Client: A phenylalanine on a strand of my target, a LytTR family DNA-binding domain-containing protein from Prevotellaceae, sits in a hydrophobic patch bordered by charged residues.

The target sequence is: MKQDELLDFGEDSRQSPYVARDGFFVKTDEKWEKVRYDEILWVRAFENGSVMFLTDERSLMVNHRLWRIEEMLQEHKNFVRINRSEIVNLDAVDGFEGNCYYIGKNPLYATGDYRQRMEGVFVKAKQQ

My starting nanobody is: QWQLVESGGGLVQAGGSLRLSCTASGFTLRYQIMGWYRQTAGNEREWVAFIDIFGSTRYADSVKGRFTISRDNAKNTVYLQMNSLKPEDTAVYYCATLVVTPDEDVRYWGQGTPVTVSS

Modelled complex:
């Protein structure tokens, strides 16, 4: 895909888009909405878009495929893609067992080639 | 074994209503995004409605205001209430989820329940 496709602002622009420090804009059915990095718990691919699960049991169905959301999160190392369908905020993980990671009571599985990204990712209290 | 079983389809006159049910066995619907899809002969399945784990819903434009998706976690069941039915709603209706297992992402589908809306 060339850099000058429809969503490219072009190399000749005198001004780059403003990049907010605390979040980014996503498109829903009706409007562009800001999501803040500290409110994102996890993101799940669904159909041609994604569902962003947020704090306070809010969720947002957005018109962006998961790889695009992953790109927007790439500078924030607490976000990790754990399977073909989900990106997890490591700061939101409450516990884990094997390849299952919990955000609250929600089980999220690291699978396939992504499973290795989660090995040793958390500091654990030392055993014997 | 994981299964989704739809029920509640049938023949109905235009303007009528039907309620479809989708019951899961072998896994818990509570932690899944659930969807209803429909398919007419010779066409790809099309999305109709979603409900996520927090209860947020989304509908295809063609059904907004007429269809309602809901979930009863105690019965492990998802419903599609279809009101003001039109002949264009004639299709086989499927429920589905994307389930991530330890080894892969898998989309599970029910067997389908036919709906015929007569003029």
């Amino acid at each position: 895909m060339k850099q000058d496709e429809l969503l490219d602002f072009g190399e000749d622009s005198r001004q780059s888009p403003y990049v907010a420090r605390d979040g980014f804009f996503v498109k829903t059915d009706e409007k562009w909405e800001k999501v803040r990095y500290d409110e994102i718990l996890w993101v799940r691919a669904f159909e041609n878009g994604s569902v962003m699960f947020l704090t306070d049991e809010r969720s947002l169905m957005v018109n962006h495929r998961l790889w695009r959301i992953e790109e927007m999160l790439q500078e924030h190392k607490n976000f990790v893609r754990i399977n073909r369908s989900e990106i997890v905020n490591l700061d939101a993980v409450d516990g884990f067992e094997g390849n299952c990671y919990y955000i609250g009571k929600n089980p999220l599985y690291a699978t396939g080639d992504y499973r290795q990204r989660m090995e040793g990712v958390f500091v654990k209290a030392k055993q014997q | 074994q994981w299964q989704l079983v739809e029920s509640g389809g049938g023949l109905v006159q235009a303007g009528g209503s039907l309620r479809l049910s989708c019951t899961a066995s072998g896994f818990t619907l509570r932690y899944q995004i659930m969807g209803w899809y429909r398919q007419t002969a010779g066409n790809e399945r099309e999305w109709v409605a979603f409900i996520d784990i927090f209860g947020s819903t989304r509908y295809a434009d063609s059904v907004k205001g007429r269809f309602t998706i809901s979930r009863d976690n105690a019965k492990n069941t998802v419903y599609l209430q279809m009101n003001s039915l039109k002949p264009e709603d004639t299709a086989v209706y499927y429920c589905a989820t994307l389930v991530v297992t330890p080894d892969e992402d898998v989309r599970y589908w029910g067997q389908g329940t036919p709906v015929t809306v007569s003029s």

Consultant: Every structure and binding outcome here is a computational prediction, with no assay behind it. Numbering is sequential along each chain, not by an antibody scheme. That phenylalanine is target F53, which faces the nanobody's CDR2. Replaced residues are always the binder's, and their contact partners the target's.

Client: The first trial is S56F+D105H. In CDR2, S56 hydrogen-bonds to S59; in CDR3, D105 hydrogen-bonds to S85 and the R84 backbone. What happens?

Consultant: Predicted affinity is lower, so the start remains the current lead. F56 rests against target R58, and H105 keeps only S85. Either lost hydrogen bond could be responsible.

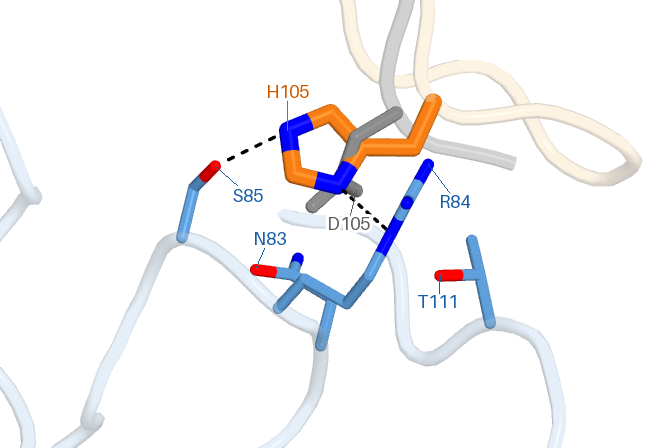
D105H near target R84 and S85, with the old side chain gray, the new one orange and target residues blue. Each close-up shows one of several predicted models, with close polar atoms joined by dashes; the text follows the consensus of the predictions, so the two can differ.

Client: What about V100I in CDR3? The valine touches N83 and T111.

Consultant: It is predicted to bind more tightly and becomes the current lead. Isoleucine leaves T111, keeps N83 and reaches R44, S85 and E86. Its extra carbon probably fills space among these polar side chains.

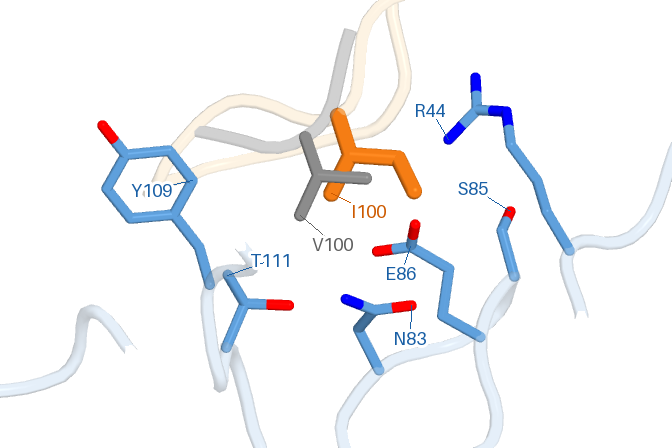
V100I among target R44, N83, S85, E86 and T111.

Client: And I100F, where isoleucine lies against R44, N83, S85 and E86?

Consultant: That is predicted to impair binding greatly. The ring keeps those partners and adds Y109, while binder Y31 loses N106. It may be too bulky, shifting the nanobody.

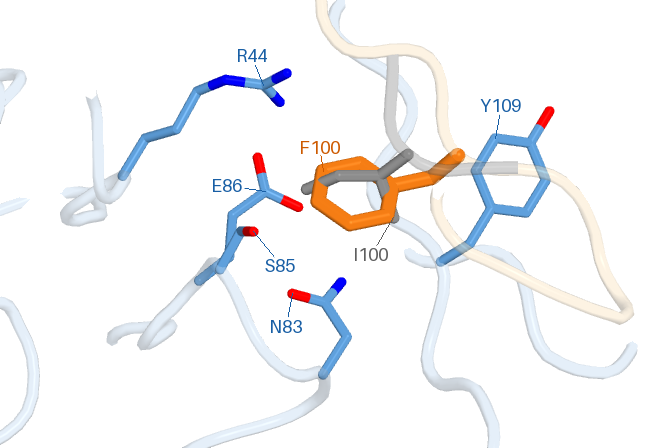
I100F with target R44, N83, S85, E86 and Y109.

Client: Next is Y31F+D105E. Y31 in CDR1 touches K105, N106 and P107; D105 now has a salt bridge to R84 and a hydrogen bond to S85.

Consultant: The pair is computed to be favorable and is carried forward. F31 retains N106 and P107, while E105 lies along R84, hydrogen-bonding to its backbone and to S85. Binder R58 trades its D29 salt bridge for a hydrogen bond to the M61 backbone. Glutamate's reach may suit the target loop, but neither replacement is tested alone.

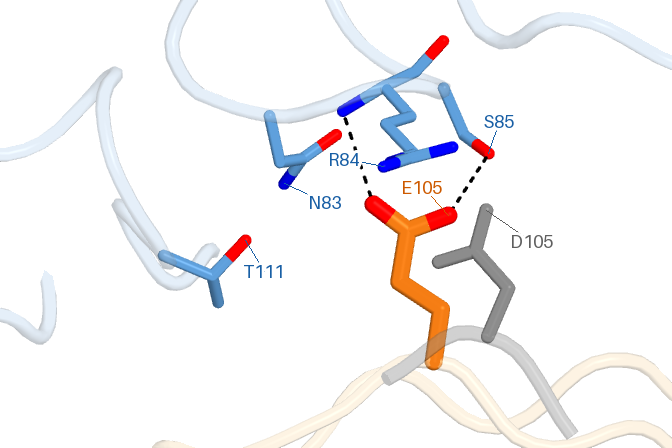
D105E beside target N83, R84 and S85.

Client: How does D52Q+R107K fare? D52 in CDR2 touches V51, F53 and M61 and hydrogen-bonds to S59; R107 in CDR3 forms a salt bridge with E47.

Consultant: It is much less likely to bind, by the model. No reliable pose emerges, so there are no new contacts to interpret. Glutamine may be too long for that spot, but this is conjecture.

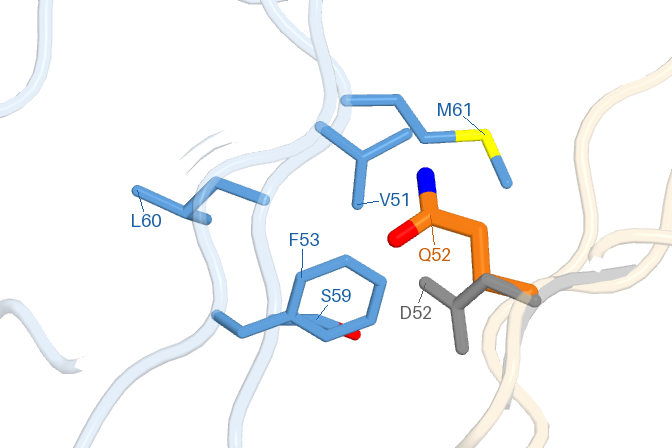
D52Q laid onto the earlier design's pose, near target V51, F53, S59 and M61.

Client: Consider D52T+R58K, changing the same aspartate. Binder R58, also in CDR2, touches D29 and hydrogen-bonds to N63 and the M61 backbone.

Consultant: Predicted affinity is far lower. T52 keeps the S59 bond but loses V51. K58 pairs with D29 yet lacks arginine's hydrogen bonds. Elsewhere, binder P102 loses its bond to R115, and binder R107 its bridge to E47. Lysine probably cannot replace arginine's branched network, though threonine may share the blame.

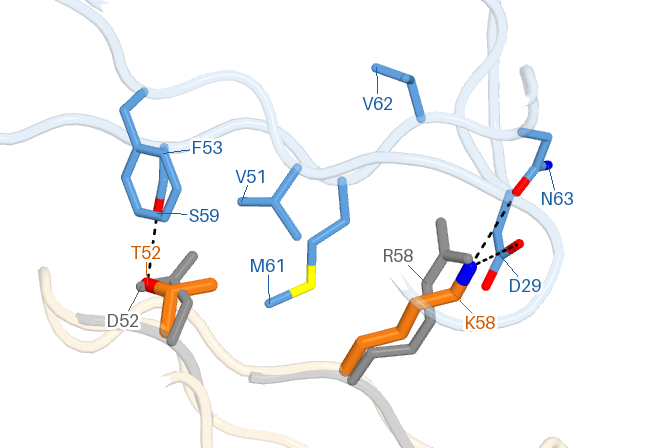
D52T+R58K with target D29, F53, S59, M61 and N63.

Client: What of F50V+I100E? F50 in CDR2 covers F46, E47 and M61, and I100 meets R44, N83 and E86.

Consultant: This variant is predicted to bind more weakly. V50 loses E47, and E100 hydrogen-bonds to S85 but leaves R44 and E86. Reduced packing or a negative charge near target E86 could explain it.

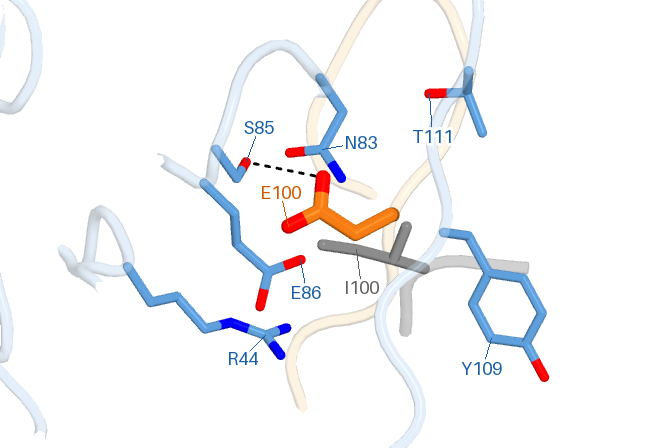
I100E among target R44, N83, S85 and E86.

Client: Then I53P+R107E? I53 in CDR2 leans on target F53, and R107 pairs with E47.

Consultant: Together they are predicted to improve binding, and both enter the current lead. P53 stays on F53, while E107 has no stable partner. Binder F54 gains L41, binder R58 regains its D29 bridge, and binder E105 bonds to the S85 backbone. Proline may stiffen CDR2 usefully, though the credit cannot be divided. The E47 salt bridge appears dispensable.

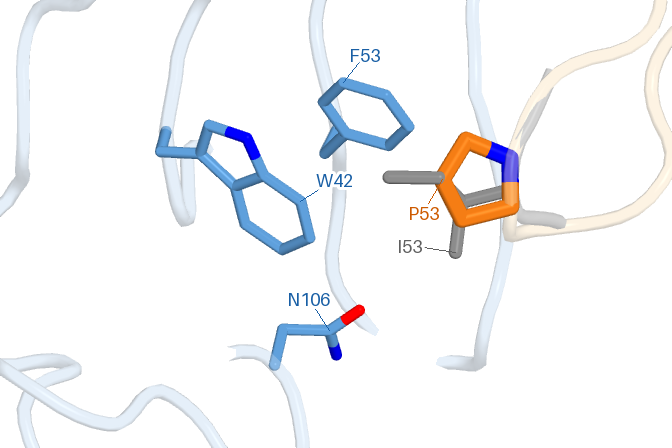
I53P near target W42, F53 and N106.

Client: What does F54L do? That CDR2 ring touches target L41, W42, F53, E57, R58 and S59.

Consultant: It is computed to be unfavorable. Leucine loses L41 and W42 while keeping the rest, which suggests that the ring's reach to those hydrophobic residues matters.

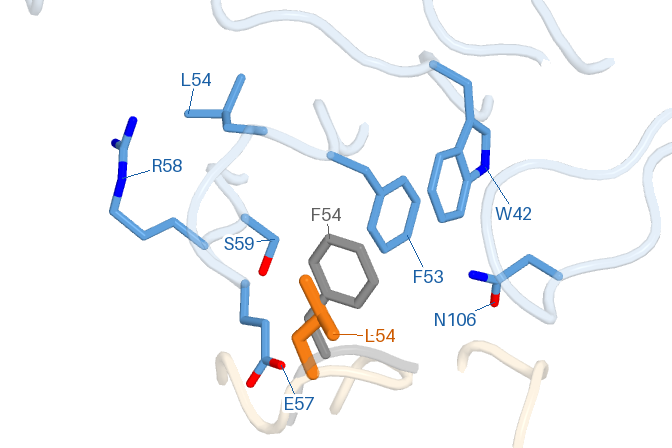
F54L with target W42, F53, E57, R58 and S59.

Client: And F31G+D52E? F31 lies over K105, N106 and P107; D52 touches F53 and bonds to S59.

Consultant: The model makes binding much less likely. G31 only grazes R44 and N106, while E52 keeps aspartate's partners. Glycine may loosen CDR1, or the longer acid may fit poorly; the contacts do not settle which.

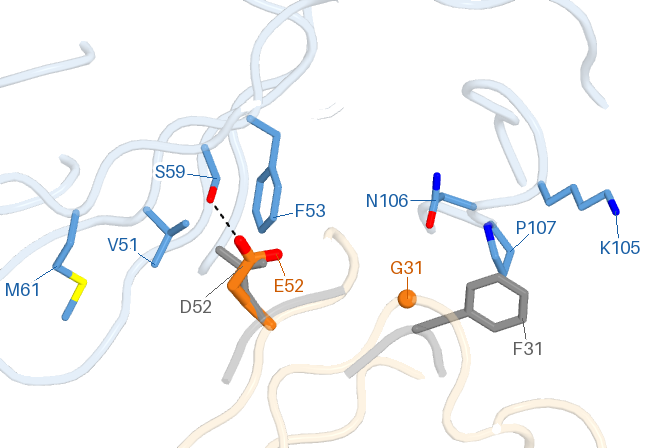
F31G+D52E with target F53, S59, K105, N106 and P107.

Client: How about F54Y+I100L? F54 reaches L41 and W42 among its partners, and I100 meets R44, N83 and E86.

Consultant: Weaker binding is predicted. Y54 loses L41 and W42, as leucine does, and L100 exchanges N83 for S85. The hydroxyl may be unwelcome in that hydrophobic corner, although altered branching at binder position 100 could contribute.

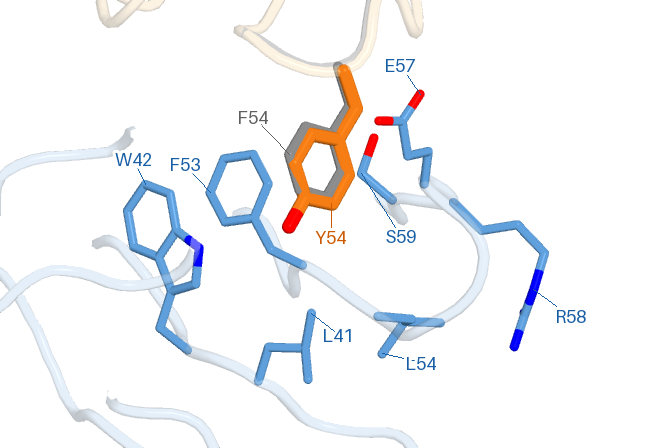
F54Y beside target L41, W42, F53 and E57.

Client: Take F31S+F50H. F31 touches K105, N106 and P107, and F50 now touches F46 and E47.

Consultant: Predicted affinity is about the same, so the current lead stands. S31 merely brushes N106 and P107, and H50 keeps F46. Neither phenylalanine seems essential, so losing the ring alone probably does not explain F31G+D52E.

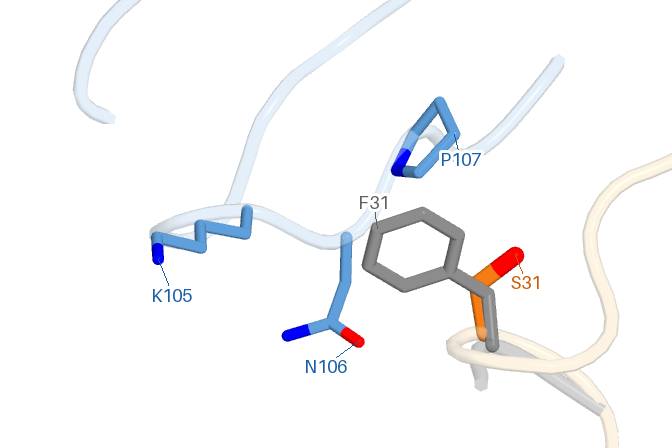
F31S opposite target K105, N106 and P107.

Client: What about D103L in CDR3, where the aspartate hardly reaches T111?

Consultant: Predicted binding is essentially unchanged, and the replacement is not kept. Leucine also just skims T111, so this position probably lies too far out to matter much.

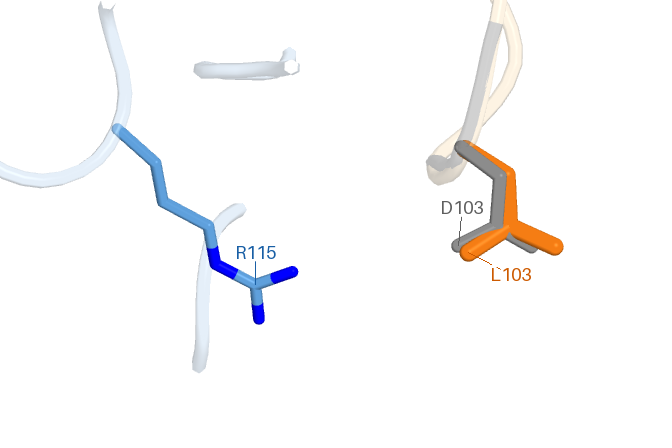
D103L near target R115.

Client: And P53L+P102N? P53 rests on F53; P102 in CDR3 touches Y109 and bonds through its backbone to N99.

Consultant: The combination is predicted to impair binding. L53 adds W42, and N102 gains a backbone bond to R115 but leaves Y109. Binder F54 loses L41. Removing the prolines may cost more in loop rigidity than the new contacts repay.

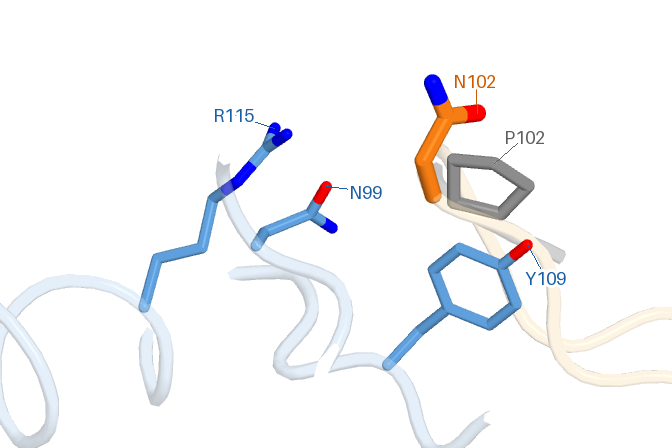
P102N with target N99, Y109 and R115.

Client: What happens with F54M+R58L? F54 spans the patch around W42 and F53; binder R58 pairs with D29, touches M61 and bonds to N63.

Consultant: It is predicted to bind far more weakly. M54 retains only S59, and L58 touches D29 and M61 without polar bonds. Losing aromatic packing and charge pairing together is the likely cause.

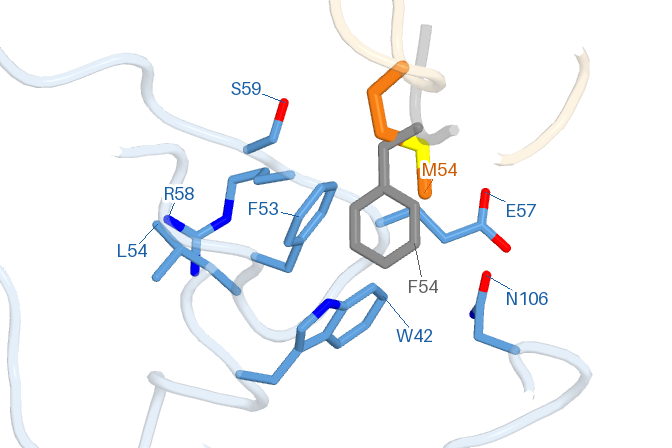
F54M near target W42, F53, R58 and S59.

Client: How does P53R+S56N compare? P53 contacts F53, and S56 hydrogen-bonds to S59.

Consultant: It is computed to be strongly unfavorable. Both contacts survive and R53 bonds to N106, but binder F31 loses K105 and N106, and binder F54 loses L41. Arginine may crowd its neighbours, though asparagine's part is not isolated.

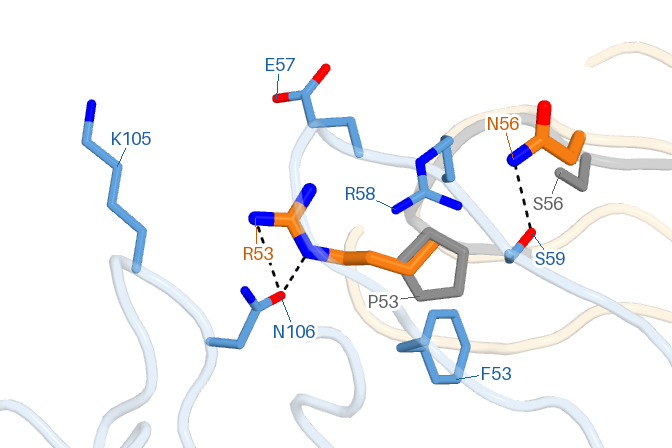
P53R+S56N with target F53, S59, K105 and N106.

Client: Which design comes out best overall?

Consultant: The one carrying Y31F+I53P+V100I+D105E+R107E. Its interface is modelled confidently, and it is predicted to bind much more tightly than the start.

Its sequence is: QWQLVESGGGLVQAGGSLRLSCTASGFTLRFQIMGWYRQTAGNEREWVAFIDPFGSTRYADSVKGRFTISRDNAKNTVYLQMNSLKPEDTAVYYCATLVITPDEEVEYWGQGTPVTVSS

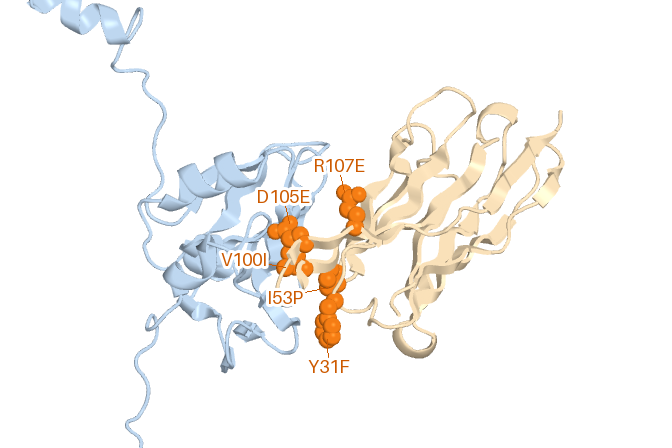
The final complex, with the target pale blue, the binder pale orange and side chains that differ from the start as orange spheres.

Client: So what does this target want from a binder?

Consultant: The predictions most clearly favor phenylalanine at binder position 54, reaching target L41 and W42, and isoleucine at 100, against R44, N83 and E86. Single replacements support both.

With less certainty, paired replacements favor aspartate at 52 and serine at 56 for bonding to S59, arginine at 58 for D29 and N63, prolines at 53 and 102, and glutamate at 105 for R84 and S85. Binder positions 31, 50 and 103 appear more tolerant, and 107 need not be positive.

The predictions argue against a ring at 100, a non-aromatic side chain at 54, and, more tentatively, longer side chains at 52 or 56. Added contacts alone do not ensure higher predicted affinity, especially when other binder residues lose theirs.